Q: The target is a bacterial RND transporter, with this sequence: MNHLLRTLIASTSLITTLAAAADPLPLVDAEVRKVDTAAGKITLKHGDIPNLDMPAMTMVFQVRNPATLPPLKVGDQVRFRAEKVNGAYVASDIEPRR

The binder is an antibody Fv, numbered sequentially along each chain, and starts as: VH: EVQLVQSGAEVKKPGESLKISCKGSGYKFQFYPTGWVRQMPGKGLEWMGIIELMIDETRYSPSFQGQVTISADKSITTAYLQWSSLKASDTAMYYCARGEDSVEYGLGHWGQGTLVTVSS VL: DIVMTQTPLSSPVTLGQPASISCRSSQSLVDSAGNSYLYWLQQRPGQPPRLLIYEGSNRASGVPDRFSGSGAGTDFTLKISRVEAEDVGVYYCMQTLEDPYTFGGGTKVEIK

A model of the two together, with the target as the first chain:
């Protein structure tokens, strides 16, 4: 039995969850501390990230869709999803809170 | 409780190799950068470099680029500083420090220091 | 590299009197959003450095309120309102705005 194949099967199960309207990863509150559009990175002062067992902290994320970075400014209050992809921490679905 | 515990003092001869360690505890090691600072006897502080495991990045001060290697082992929550060939001018106190949660590298938590003495 | 110039080099102070330490940087340490990349460290005799002030003016946890940081741009000040015996040591300013991180030359505070 292969752990990689089980991981792929779990990803398929998430597709059925998306049909129910939402990404299963939790939204986490954050404040934008730095935006690096050229590198596709953002620094966020964020709350606990349960799916990563990550405590509240300030951390640099690669951004899944770098095109979302230019409108963001330091001090912006946002919420976002985080995951670990190929050894890197990736932020997605970055949006204003509310 | 955040703690950084460094390996013990070293007495070496020029040309010898050395690897000193900094074990972090009380926090999730992989999420915080670890930096190294040199203090030569009777002198001030010098930033040597930093390892950011979150993004698999190691950065060096130009003064130390090529002179030392900074590395880490996540499985034992330990950062390392190493020389392939020590010089007498490497005699100094070496500190590791962990950055704070405000995106920098302000070095809010410090190890006790490792004294390295290099003499003929 | 950002040059950090500290004055004075030595500050002998009578117990209970104030001390003031200046740090000047070769370029602004405050970004367009107002974030400061200036830090103050204390090194007591025989001890590792300890963070006192982060981001220009914020006291680190456990630091007494007699320590205060102020300043902006290129000029920063650490003040000790009433020097106590435990405040003897060397104080460093530090910047993390850009690599390499750099320190001031240090200011020795001692009781006269």
């Amino acid at each position: 039995m292969n752990h990689l194949l089980r991981t792929l099967i779990a990803s398929t199960s998430l597709i059925t969850t998306l049909a129910a309207a939402a990404d299963p990863l939790p939204l986490v509150d954050a404040e934008v501390r730095k935006v690096d559009t050229a590198a596709g990175k953002i620094t966020l002062k964020h709350g606990d990230i349960p799916n990563l067992d990550m405590p509240a902290m300030t951390m640099v994320f690669q951004v899944r869709n770098p095109a979302t970075l230019p409108p963001l400014k330091v001090g912006d209050q946002v919420r976002f999803r985080a995951e670990k992809v190929n050894g890197a921490y990736v932020a997605s679905d970055i949006e204003p809170r509310r | 409780e955040v703690q950084l515990v460094q390996s013990g003092a070293e007495v070496k001869k020029p040309g010898e190799s050395l690897k000193i360690s900094c074990k972090g505890s009380g926090y999730k090691f992989q999420f915080y950068p670890t930096g190294w600072v040199r203090q030569m006897p009777g002198k001030g502080l010098e930033w040597m470099g930093i390892i950011e495991l979150m993004i698999d990045e190691t950065r060096y001060s130009p003064s130390f680029q090529g002179q030392v290697t900074i590395s880490a082992d996540k499985s034992i929550t330990t950062a390392y500083l190493q020389w392939s060939s020590l010089k007498a001018s490497d005699t100094a106190m070496y500190y590791c420090a962990r950055g704070e949660d405000s995106v920098e590298y302000g070095l809010g938590h410090w190890g006790q220091g490792t004294l390295v003495t290099v003499s003929s | 590299d950002i040059v950090m110039t500290q004055t004075p080099l030595s500050s002998p102070v009578t117990l209970g009197q104030p001390a003031s330490i200046s740090c000047r940087s070769s370029q602004s340490l405050v970004d367009s959003a107002g974030n400061s990349y200036l830090y103050w460290l204390q090194q007591r005799p025989g001890q590792p450095p300890r963070l006192l002030i982060y981001e220009g003016s914020n006291r680190a946890s456990g630091v007494p309120d007699r320590f205060s940081g102020s300043g902006a741009g290129t000029d920063f000040t650490l003040k000790i309102s009433r020097v106590e015996a435990e405040d003897v040591g060397v104080y460093y300013c530090m910047q993390t705005l850009e690599d390499p991180y750099t320190f001031g030359g240090g200011t020795k505070v001692e009781i006269k």

How does it sit?

A: All structures and outcomes here are computed, not measured. Heavy-chain Phe31 lies against target Met54, Pro55, Met57 and Tyr89. Heavy-chain Tyr32 and Asp101 also meet target Met57, while heavy-chain Met54 rests on target Met59 and Tyr89. Heavy-chain Lys28 forms a salt bridge with target Asp53, and light-chain Ala33 touches target Val74.

Q: What does light-chain Asn35Gln do in CDR-L1?

A: It scores level with the parent sequence, which stays. Asparagine grazes target Arg33 and Val74, and the longer amide finds no lasting partner.

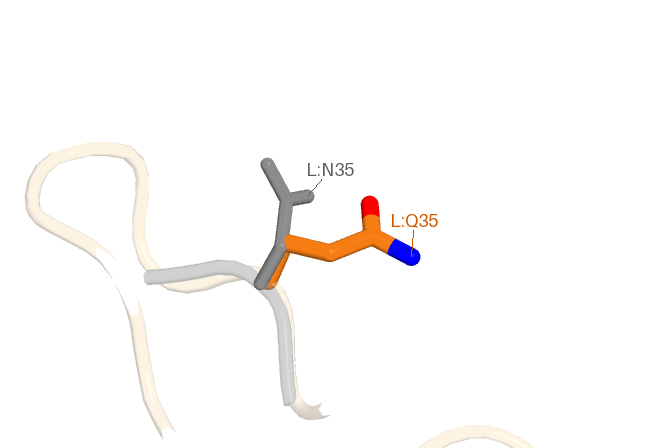
Light-chain Asn35Gln is overlaid with no target residue in range; close-ups show old side chains gray, new ones orange and target residues blue. Each close-up shows one of several predicted models, with close polar atoms joined by dashes; the description keeps to bonds found in a majority of the models.

Q: And heavy-chain Tyr32Arg, in CDR-H1?

A: The modelled interface is about unchanged. The ring lies against target Met57, which arginine only brushes, suggesting that this packing is dispensable.

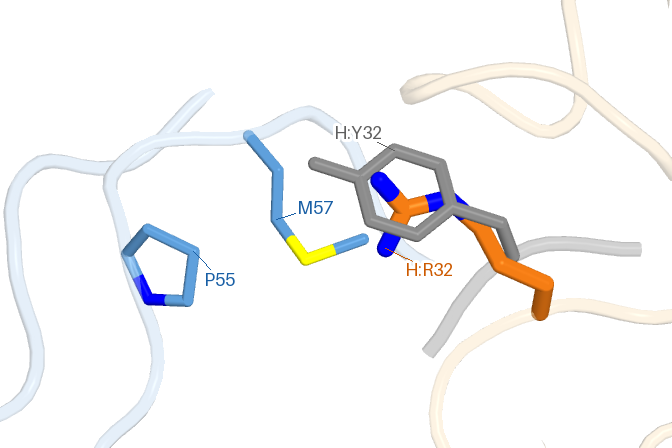
Heavy-chain Tyr32Arg is shown with target Pro55 and Met57.

Q: What about heavy-chain Lys28Gly, in the same loop?

A: The modelled interface deteriorates. Lysine pairs with target Asp53, but the glycine variant cannot be placed reliably, so its contacts offer no explanation.

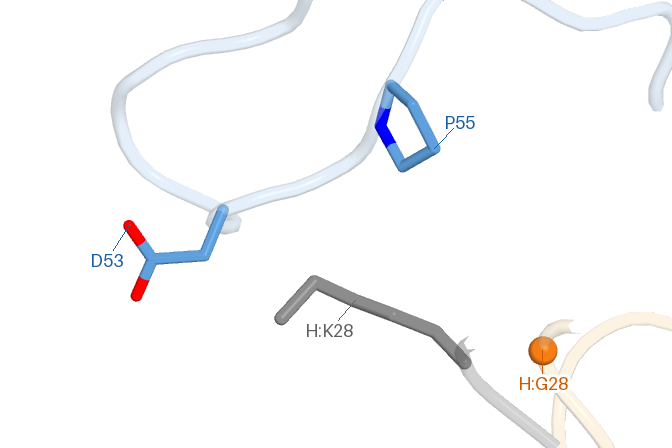
Heavy-chain Lys28Gly is shown with target Asp53 and Pro55.

Q: Suppose heavy-chain Tyr32Asn comes with Val103Thr in CDR-H3?

A: Together they score about even, and neither is kept. Asparagine gives up target Met57. Threonine, unlike valine, meets target Thr43 and Met59 and hydrogen-bonds to the Thr58 backbone, while heavy-chain Met54 picks up target Met57. Gains and losses may cancel.

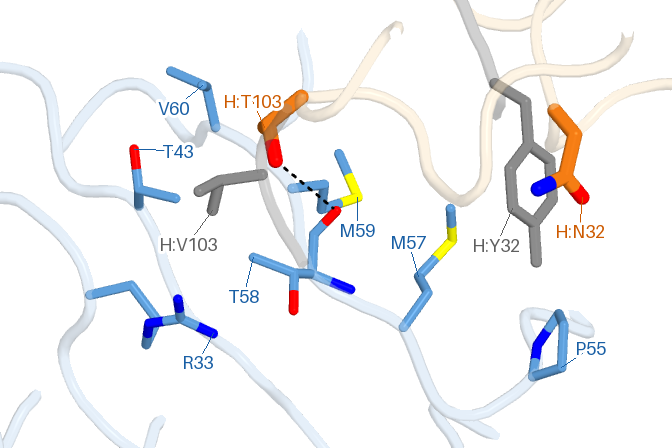
Heavy-chain Tyr32Asn and Val103Thr appear with target residues including Thr43, Met57, Thr58 and Met59.

Q: How does heavy-chain Phe31Tyr fare?

A: It roughly ties with the parent sequence. In a shifted pose, tyrosine hydrogen-bonds to the backbone of target Leu52 and keeps target Met54 and Tyr89, but leaves Pro55 and Met57. Phenylalanine stays.

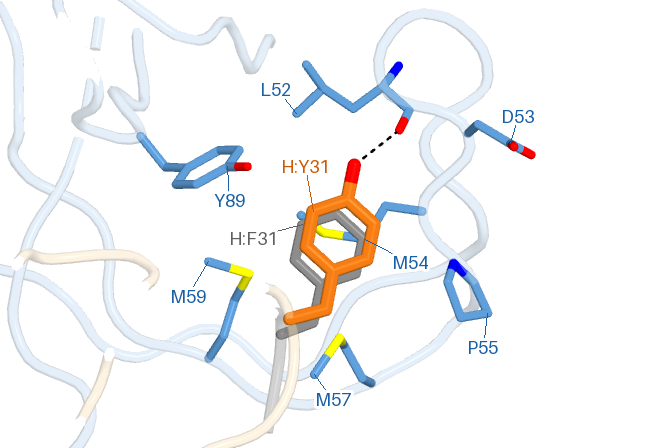
Heavy-chain Phe31Tyr appears with target residues including Leu52, Met54, Pro55, Met57 and Tyr89.

Q: And heavy-chain Tyr32Trp with light-chain Glu55Leu in CDR-L2?

A: The modelled interface holds steady, and neither swap is retained. Tryptophan still covers target Met57, while leucine loses glutamate's faint touch on target Arg33. The pose moves, giving heavy-chain Met54 and Ile55 backbone hydrogen bonds to target Tyr89 and Gln62, respectively, without net benefit.

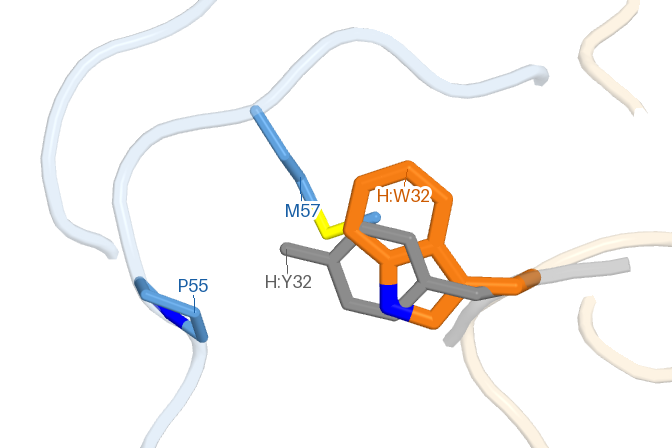
Heavy-chain Tyr32Trp is shown with target Pro55 and Met57.

Q: What of heavy-chain Ile55Met, in CDR-H2?

A: It scores much like the parent sequence, still the starting design. Isoleucine skims target Lys41 and Val60, and the similarly hydrophobic methionine skims only Val60.

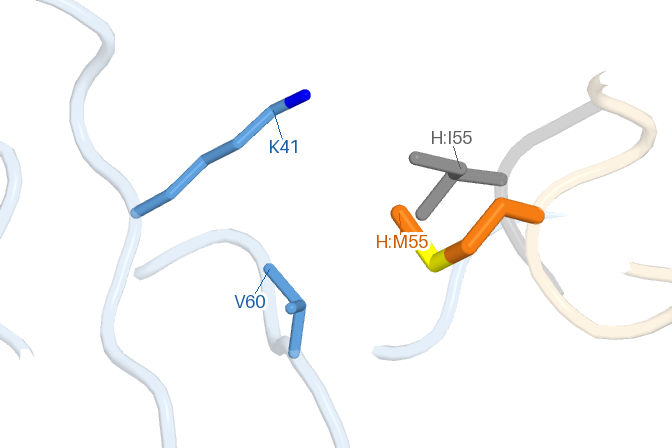
Heavy-chain Ile55Met is shown with target Lys41 and Val60.

Q: What happens with heavy-chain Lys28Asn?

A: The modelled interface improves greatly, and this becomes the parent sequence. The salt bridge to target Asp53 goes, and asparagine has no stable contact. However, nearby heavy-chain Gln30 now hydrogen-bonds to target Lys84 and the Gly87 backbone, and leans on Tyr89. Asparagine may favor a loop shape that flexible glycine does not; the salt bridge itself appears unnecessary.

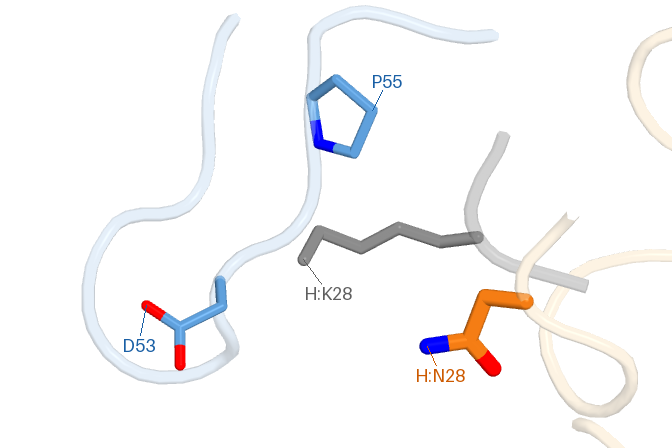
Heavy-chain Lys28Asn is shown with target Asp53 and Pro55.

Q: And heavy-chain Met54Ile, in CDR-H2?

A: That scores far below the parent sequence. Isoleucine keeps target Met59 and Tyr89, including the backbone hydrogen bond to Tyr89, but loses Val60. Heavy-chain Gln30 trades its bond to target Gly87 and its Tyr89 packing for a Tyr89 hydrogen bond. Methionine's long, unbranched chain probably fits this hydrophobic surface better.

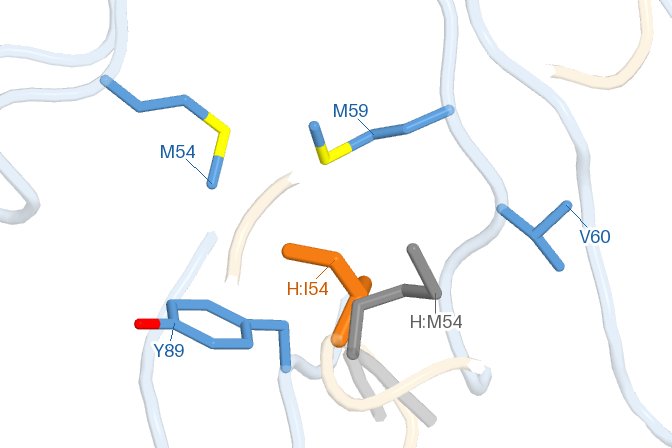
Heavy-chain Met54Ile is shown with target Met54, Met59, Val60 and Tyr89.

Q: How about heavy-chain Arg59Glu in CDR-H2 with light-chain Leu97Trp in CDR-L3?

A: The modelled interface deteriorates sharply. Arginine's like-charge approach to target Lys41 disappears, as does leucine's slight touch on target Lys34, and neither replacement finds a steady partner. The pose shifts, bringing CDR-H3 onto target Thr58 while heavy-chain Gln30 loses target Lys84, Gly87 and Tyr89. That loss may matter, but neither swap can be blamed alone.

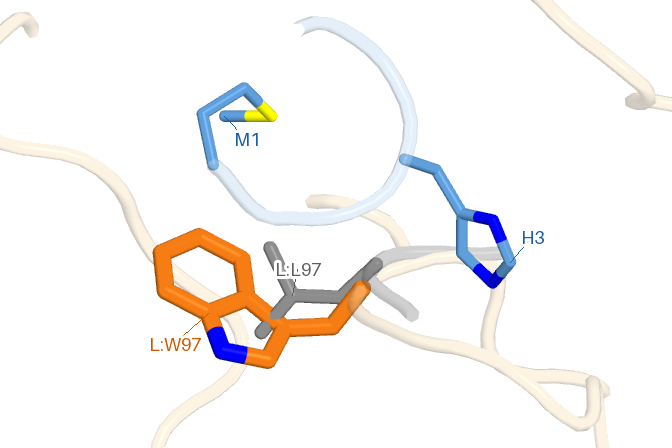
Light-chain Leu97Trp is overlaid beside target Met1 and His3.

Q: What about heavy-chain Leu107Phe in CDR-H3 with light-chain Ala33Ile in CDR-L1?

A: This variant scores above the parent sequence, and both swaps carry forward. Isoleucine extends alanine's contact with target Val74 to Gly75, while neither residue at heavy-chain 107 holds the target. Light-chain Asn35 switches from packing to hydrogen bonding with target Arg33, and heavy-chain Gln30 loses target Gly87 and Tyr89. The larger hydrophobic contact may help, but the swaps' effects cannot be separated.

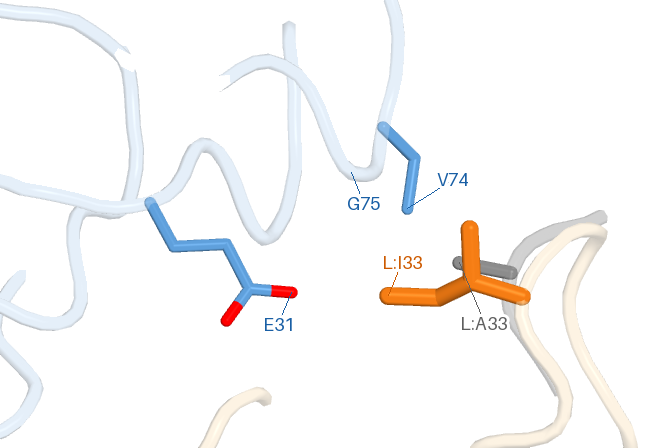
Light-chain Ala33Ile is shown with target Glu31, Val74 and Gly75.

Q: And heavy-chain Val103Pro?

A: The modelled interface improves, so proline joins the parent sequence. Valine by now rests against target Arg33. Proline has no lasting contact, but heavy-chain Asp101 gains a hydrogen bond to the backbone of target Thr58. Proline's restricted backbone plausibly positions CDR-H3 for that bond.

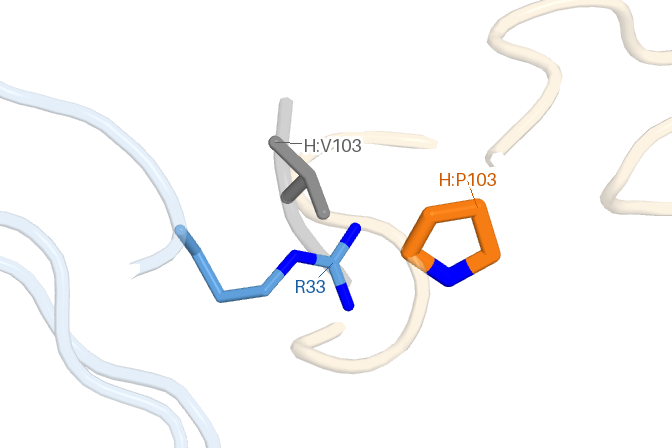
Heavy-chain Val103Pro is overlaid beside target Arg33.

Q: What do heavy-chain Asp56Ile and Asp101His do together?

A: They score below the parent sequence. In CDR-H2, isoleucine settles against target Gly87 and Ala88, which aspartate only grazes. Histidine still touches target Thr58 but loses both hydrogen bonds to it, along with the Met57 contact. Heavy-chain Met54 also loses packing against target Val60 and Tyr89. These losses probably outweigh the gain, whichever swap causes them.

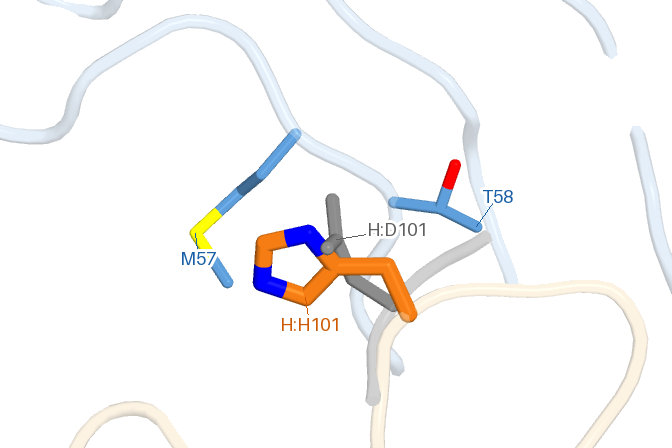
Heavy-chain Asp101His is shown with target Met57 and Thr58.

Q: And heavy-chain Leu53Glu in CDR-H2 with light-chain Asn35Ser?

A: The modelled interface changes little, and the parent sequence stands. Glutamate, like leucine, hardly reaches target Gly87. Serine hydrogen-bonds to target Arg33 where asparagine packs, and heavy-chain Glu52 gains a salt bridge with target Lys41. These polar contacts may only repay the cost of shedding water.

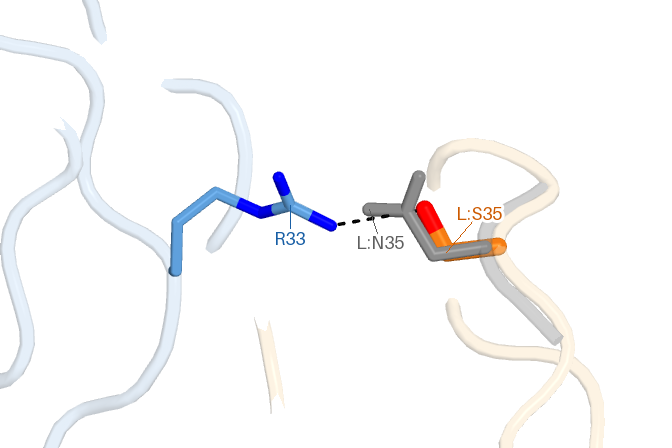
Light-chain Asn35Ser is shown with target Arg33.

Q: How do light-chain Asp31Tyr and Tyr37Phe fare in CDR-L1?

A: The pair scores below the parent sequence. Both original residues only brush the target, around Arg33. The new tyrosine lies against target Arg33, Lys34 and Val74 and hydrogen-bonds to the Val35 backbone, while phenylalanine meets Lys34. But light-chain Ile33 loses target Val74 and Gly75, so the added bulk may displace a useful contact.

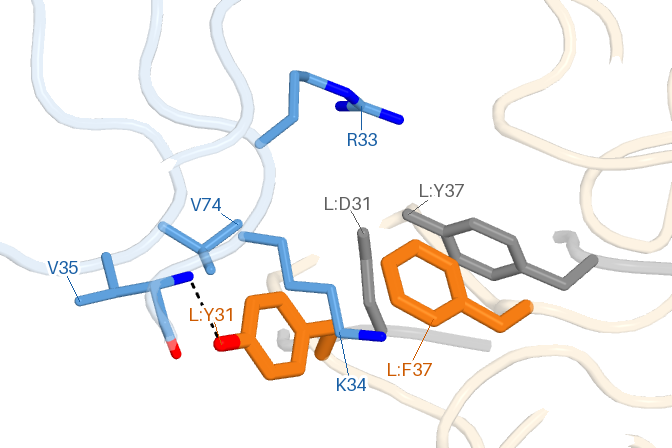
Light-chain Asp31Tyr and Tyr37Phe appear with target Arg33, Lys34, Val35 and Val74.

Q: What about heavy-chain Ile55Asp?

A: The modelled interface deteriorates greatly. In this parent sequence, isoleucine lies across target Lys41, Val60, Phe61 and Gln62, with its backbone hydrogen-bonded to Gln62. A short, charged side chain probably suits that packing poorly, though the variant has no reliable pose to show it.

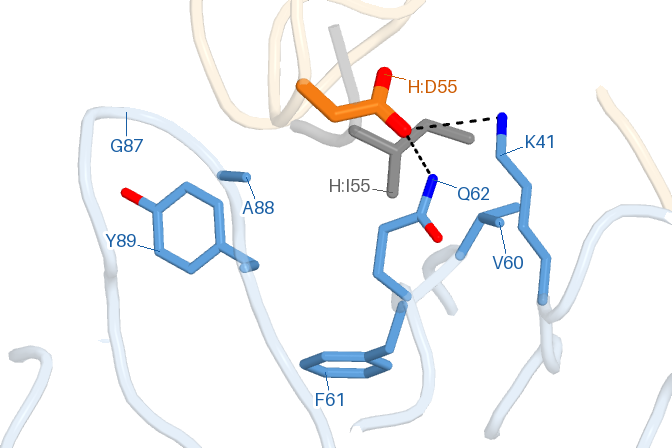
Heavy-chain Ile55Asp appears with target residues including Lys41, Val60, Phe61 and Gln62.

Q: Which design comes out best overall?

A: The one carrying heavy-chain Lys28Asn, Val103Pro and Leu107Phe with light-chain Ala33Ile. It scores far above the start, with a confidently predicted interface. Its sequence is: VH: EVQLVQSGAEVKKPGESLKISCKGSGYNFQFYPTGWVRQMPGKGLEWMGIIELMIDETRYSPSFQGQVTISADKSITTAYLQWSSLKASDTAMYYCARGEDSPEYGFGHWGQGTLVTVSS VL: DIVMTQTPLSSPVTLGQPASISCRSSQSLVDSIGNSYLYWLQQRPGQPPRLLIYEGSNRASGVPDRFSGSGAGTDFTLKISRVEAEDVGVYYCMQTLEDPYTFGGGTKVEIK

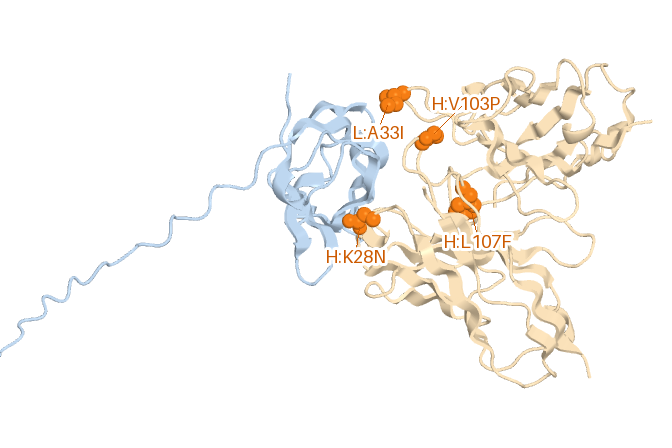
The final complex shows the target pale blue, the binder pale orange and the changed side chains as orange spheres.

Q: So what does this target want from a binder?

A: The predictions favor a hydrophobic heavy-chain core: an aromatic ring at 31 against target Met54 and Tyr89, methionine at 54 across target Met59, Val60 and Tyr89, and a nonpolar side chain at 55 beside target Val60. Around it, heavy-chain Gln30 and Asp101 hydrogen-bond to target Lys84 and Thr58, and heavy-chain Glu57 and Glu104 pair with target Lys41 and Arg33, respectively.

They also favor heavy-chain Asn28 and Pro103, which seem to work by positioning their neighbors, and light-chain Ile33 on target Val74 and Gly75, at least alongside heavy-chain Phe107. Heavy-chain 32 and light-chain 35 appear tolerant.

On the heavy chain, the predictions argue against glycine at 28, isoleucine at 54 and aspartate at 55. They also disfavor the pairs that gain contacts while disturbing established ones: heavy-chain Arg59Glu with light-chain Leu97Trp, heavy-chain Asp56Ile with Asp101His, and light-chain Asp31Tyr with Tyr37Phe.